The target is a MarR family transcriptional regulator from Akkermansia.

Target sequence: MNQTEDMEELDPVGMIHQLACCFTQQRMMASQVAVLTAIAKNPAITSGPIVRMTGLSVPNTGRILNYLAEVGDVTFVREEPPRPDYPSTRRHFYITPEGVGTVKKLVHHLGWGEINRFRIVKENDSSQLYKFL

Starting nanobody, numbered sequentially like the target: DVQLVESGGGVVQPGGSLRLSCVASGYTGDIDVMGWYRQAPGKEREKVAHIRRGGTTNYADSAKGRFTISRDESKNTVYLQMNSLRPEDTAAYYCRAAVRLSMAKYWGQGTLVTVSS

Co-folded model of the target and the binder:
Amino acid sequence: MNQTEDMEELDPVGMIHQLACCFTQQRMMASQVAVLTAIAKNPAITSGPIVRMTGLSVPNTGRILNYLAEVGDVTFVREEPPRPDYPSTRRHFYITPEGVGTVKKLVHHLGWGEINRFRIVKENDSSQLYKFL
Amino acid sequence: DVQLVESGGGVVQPGGSLRLSCVASGYTGDIDVMGWYRQAPGKEREKVAHIRRGGTTNYADSAKGRFTISRDESKNTVYLQMNSLRPEDTAAYYCRAAVRLSMAKYWGQGTLVTVSS
């Protein structure tokens, strides 16, 4: 494998190593990043699609979603019940400005450039919510 | 394990100020976020504010403009400066810490804040 000065070659092993080192250095789990980025790209996503996209178990996805909400990386809005006696409704997740900052740090640390492609897609009483385009 | 010890609660008149402190001890190196929750009698515990590793802060609407959270990482201590206190702020205030890698969460024992004339 031949590398020349100042030229970047595609190196799948090196890219995997760089990504893995980024997660350990930023004290992030790959599963947490997978859930966060799924929400960033898919505003209003619910847990079912996240489970399918990530391959995580239902209980683990729930724990990660609760953690991300508690630390402020994501927020959610519950569905309105279809009728007053409906017991529980799904949560629709959105990345917050704090969560956008988390994603930007990861991209910056990886050397993949700056991300300026977040757009407001929903406002609630306390925050602006975003989508990665 | 992480232990959290709060201090600084007390009785104050409306419009007054208090500063709460929370010292973390034990296995503290992986704490991602520290913050404050409160629970008034007969109500559910609610977030007041948090501060993340790196300094990013978040406030509940009821705290914005009146409360300031800050952190001294060298002392593993988080502070909540509470100004313009109202009777509605009367509650037990709890320190909270969360560790990213384990997703473990810890509570302190609480400190009482009473705002009354």

Every structure and binding outcome described here is a computational prediction, not a measurement.

Following R53F in CDR2 and R100Y in CDR3, the target is predicted to be bound better than by the starting design. Binder R53 sits near the like charge of target R27, whereas F53 packs against it, presumably relieving repulsion. Y100 keeps the packing on target M28 and Y67 and the backbone hydrogen bond to Q32. It adds packing on R27 and M29 but gives up packing on Q32 and a backbone bond to Y67. Elsewhere, binder R96 gains packing on target E70, while binder K47 and K105 lose their polar links to E70 and binder D30 its salt bridge to R27. Neither change can be credited alone, and the double mutant becomes the baseline.

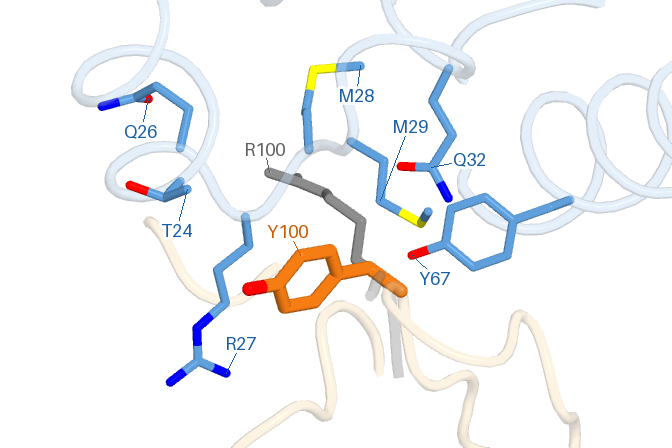
R100Y beside target R27, M28, M29, Q32 and Y67, with the old side chain gray, the new one orange and target residues blue. These views use one predicted model apiece and draw its polar contacts as dashes; a bond that most other predictions lack is treated as absent in the text.

With T56S and Y100H in place, the binder is expected to bind worse than the baseline. In CDR2, T56 packs on target E98 and hydrogen-bonds to target K105. Serine lacks its methyl group, and histidine offers a smaller ring than Y100. The mutant cannot be placed reliably on the target, and the two effects cannot be separated.

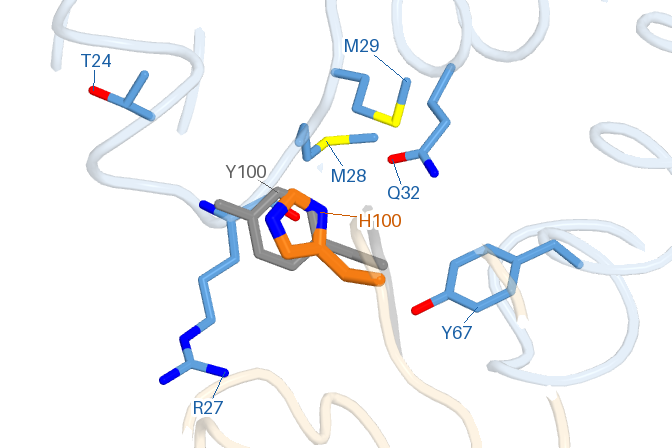
Y100H with target R27, M28, M29, Q32 and Y67.

The predicted affinity conferred by Y100S trails that of the baseline. Serine is too short to replace a ring lying against target R27, M28, M29 and Y67. Lost packing may contribute, although no dependable complex emerges to show it.

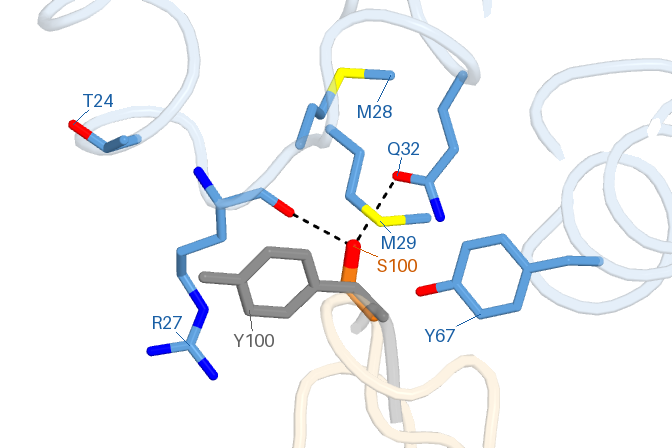
Y100S near target R27, M28, M29, Q32 and Y67.

The R52K mutant shows about the same predicted binding as the baseline and is not retained. Lysine reproduces this CDR2 arginine's salt bridges to target D73 and E98, its packing on V71 and its hydrogen bond to the V71 backbone, so either long cation seems to serve. Binder K47 regains its bond to the target E70 backbone, while R96 loses its packing there.

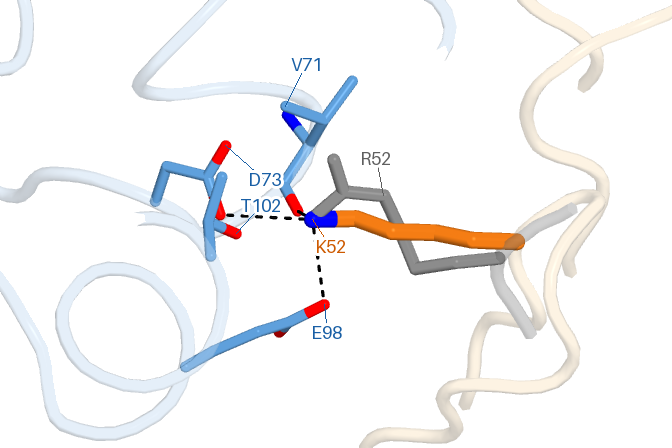
R52K with target V71, D73, E98 and T102.

The A98G mutant is judged a worse binder than the baseline in the prediction. A98 in CDR3 rests against target Y67, which glycine only grazes. The missing methyl group probably matters, and glycine may also loosen the loop.

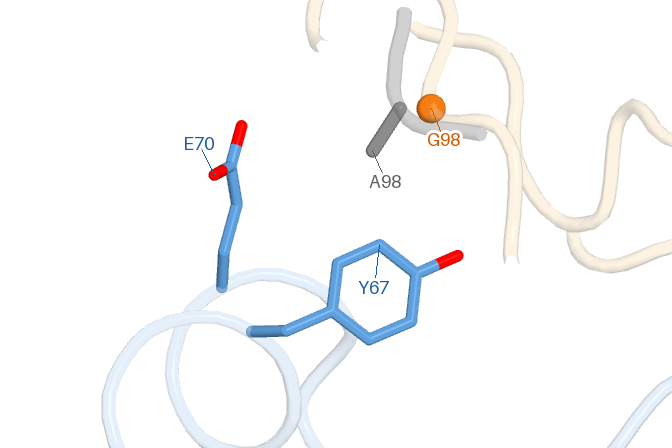
A98G beside target Y67 and E70.

By the model's reckoning, the S102G mutant is a far weaker binder than the baseline, with no reliable placement. S102 in CDR3 makes no persistent contact with the target, so contacts do not explain the loss. The serine may help hold the loop in shape.

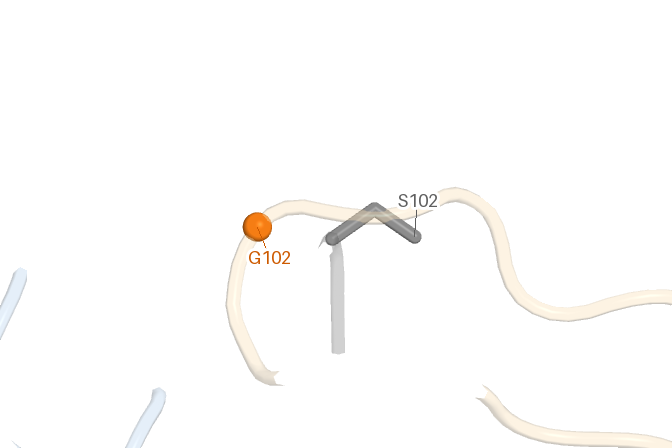
S102G, with no target residue near enough to be drawn.

Following V99T, the target is expected to be bound about as well as by the baseline, which stays in place. Both side chains at this CDR3 position merely brush target Y67, so exchanging a methyl for a hydroxyl appears to matter little.

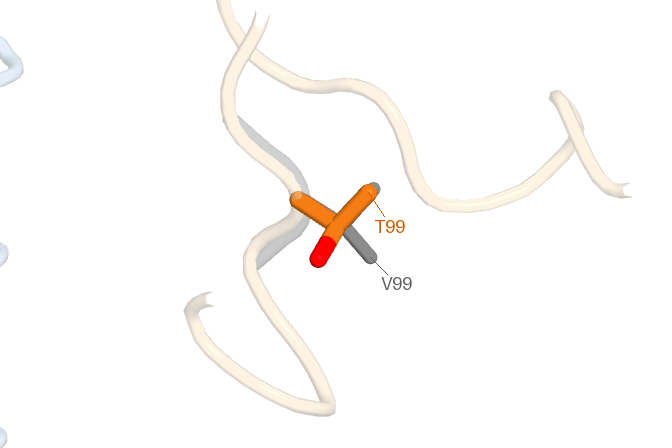
V99T, with no target residue close enough to show.

With L101H in place, the binder is predicted to bind about as well as the baseline, and the change is not kept. L101 in CDR3 packs against target M29, while histidine hardly reaches it. This hydrophobic contact seems dispensable.

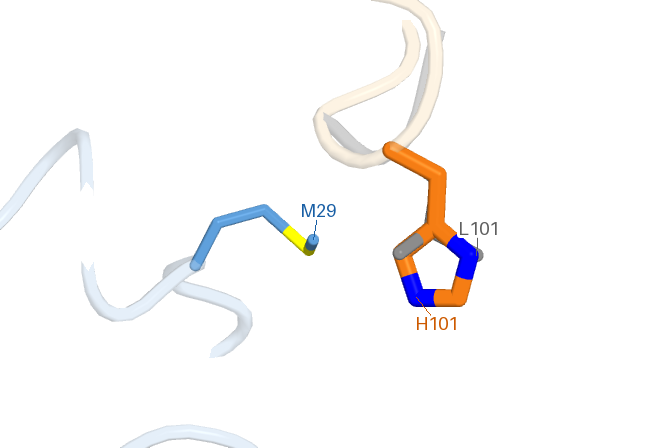
L101H next to target M29.

The computed affinity conferred by Y100P falls far below that of the baseline, and the binding geometry is uncertain. Proline removes the aromatic ring, restricts the backbone and has no amide hydrogen. It could therefore disturb both the packing around target Y67 and the backbone bond to Q32.

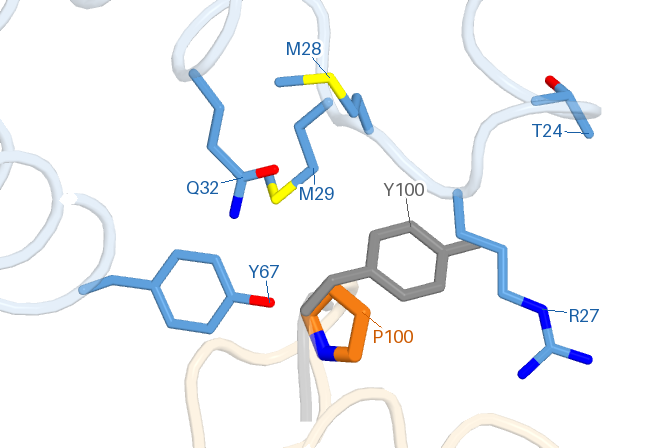
Y100P with target R27, M28, M29, Q32 and Y67.

The mutant carrying G29Q and M103Y shows greatly reduced predicted binding relative to the baseline. G29 in CDR1 hydrogen-bonds through its backbone to target R27, and M103 in CDR3 lies against target R63, I64 and Y67. A rigid ring may fit there less well than flexible methionine, but no trustworthy complex emerges and neither change is isolated.

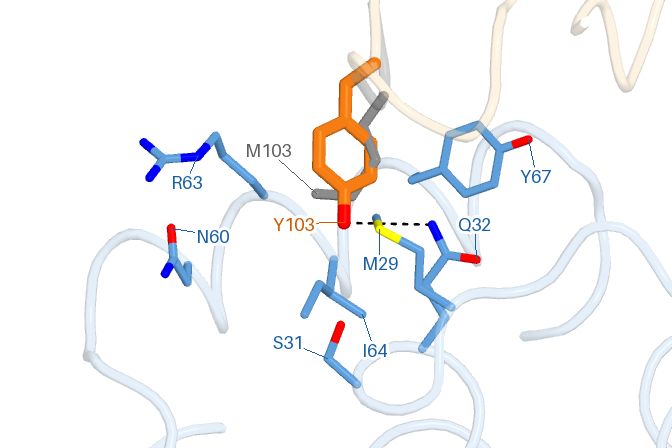
M103Y among target Q32, N60, R63, I64 and Y67.

The G29F mutant is judged about equivalent to the baseline in predicted binding and is not adopted. The hydrogen bond to target R27 survives, as suits a contact made by the backbone. This tolerance of bulk points toward M103Y as the cause of the preceding loss, though it does not clear glutamine at 29.

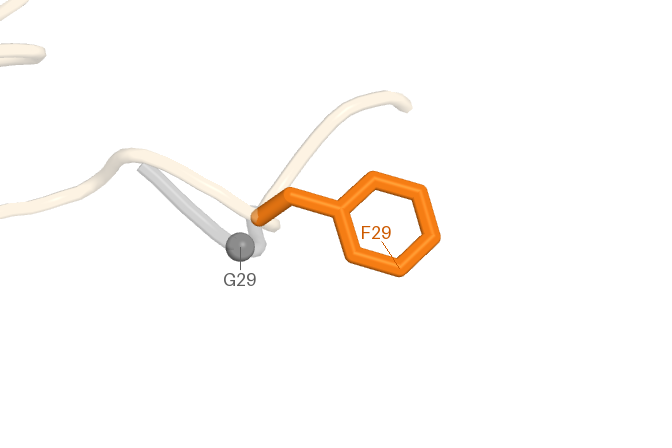
G29F, with no target residue within drawing range.

By the model's reckoning, the Y100F mutant binds far more weakly than the baseline and finds no dependable position on the target. Only the hydroxyl is removed, yet the hydrogen bond from Y100 to target Q32 uses the backbone, so the contacts do not account for the drop. With histidine, serine and proline also in weaker mutants, the site appears to favor tyrosine over all four, and a ring alone is insufficient.

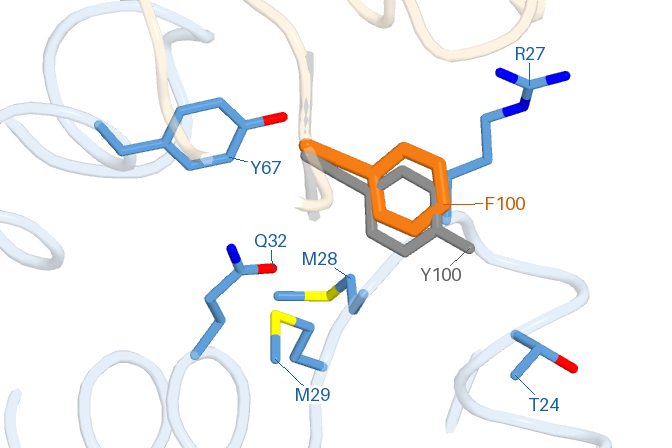
Y100F beside target R27, M28, M29, Q32 and Y67.

Following F53L, the target is predicted to be bound far worse than by the baseline, with no reliable arrangement of the complex. F53 packs on target R27, and an aromatic face can pair with an arginine's flat, charged group in a way leucine cannot. Hydrophobicity alone seems inadequate here.

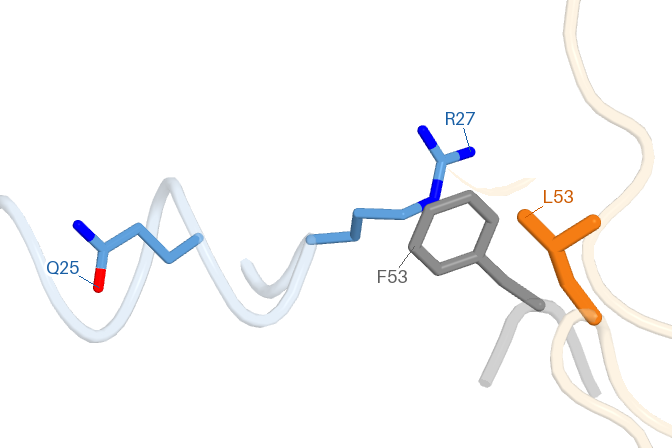
F53L with target Q25 and R27.

With L101R in place, the binder is expected to bind better, and this mutant becomes the baseline. Like histidine, arginine makes only glancing contact with target M29, where leucine packs. No new interaction appears, so the contacts leave the gain unexplained.

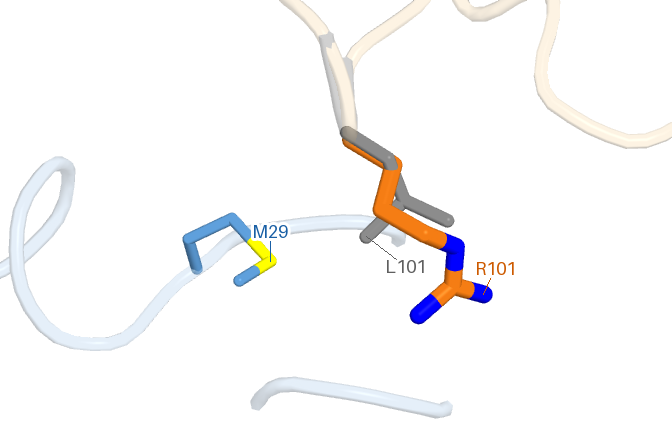
L101R next to target M29.

The predicted affinity conferred by V33K lies far below that of the baseline. V33 in CDR1 packs against target V71, a pairing of small nonpolar side chains. A long, charged lysine probably fits this spot poorly, though the complex is too uncertain to show how.

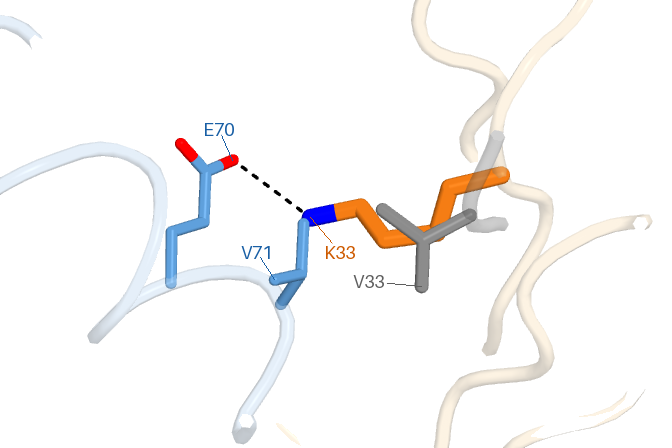
V33K beside target E70 and V71.

The M103Q mutant shows sharply reduced predicted binding relative to the baseline and cannot be placed with confidence. Glutamine is close to methionine in size but brings a polar amide to the surface formed by target R63, I64 and Y67. The site therefore seems to need nonpolar character.

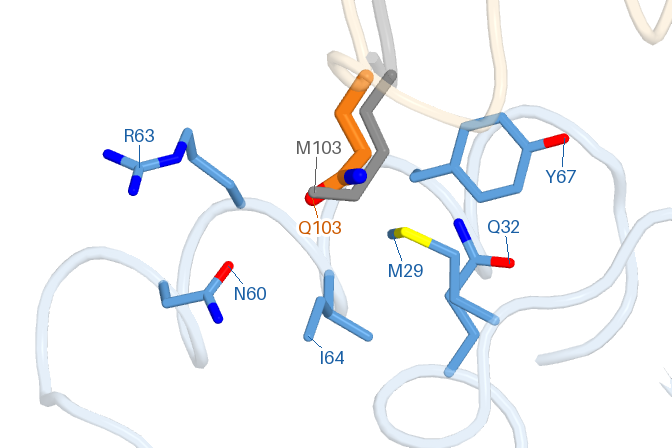
M103Q among target Q32, N60, R63, I64 and Y67.

The D32E mutant is judged better than the baseline in predicted binding and replaces it. D32 in CDR1 hydrogen-bonds to target Y67, whereas E32 packs on Y67 and forms a salt bridge with target R27. The extra methylene probably brings the charge within reach, outweighing the loss of that bond and of the one between binder T56 and target K105.

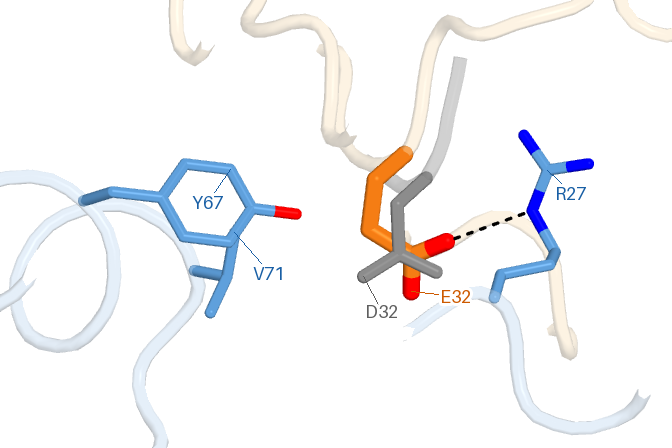
D32E with target R27, Y67 and V71.

The best design overall carries D32E, R53F, R100Y and L101R. It is predicted to bind far better than the starting nanobody, with moderate confidence in the modelled interface.

Final sequence: DVQLVESGGGVVQPGGSLRLSCVASGYTGDIEVMGWYRQAPGKEREKVAHIRFGGTTNYADSAKGRFTISRDESKNTVYLQMNSLRPEDTAAYYCRAAVYRSMAKYWGQGTLVTVSS

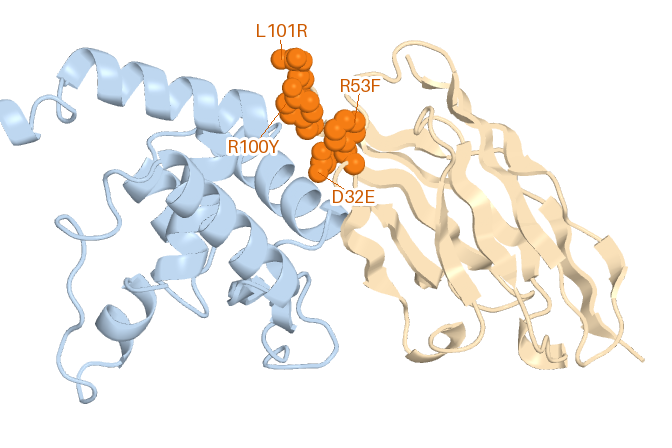
The final complex, with the target pale blue, the binder pale orange and the side chains that differ from the start as orange spheres.

The predictions favor a binder that surrounds target R27 with an acid long enough to reach it (E32), aromatic rings (F53 and Y100) and backbone hydrogen bonds from positions 29 and 31. The helical surface around target Y67 suits tyrosine at binder position 100, flexible, nonpolar methionine at 103 and alanine at 98, while target V71 suits a compact hydrophobe such as V33. The target's acids are met by cations, with arginine or lysine at 52 for D73 and E98, and R96 for E70.

Binder positions 29 and 99 tolerate the single changes tried, and 101 does best with arginine for no evident reason. The predictions argue against glycine at 98 or 102, leucine at 53, lysine at 33, glutamine and possibly tyrosine at 103, and replacing Y100, even with phenylalanine.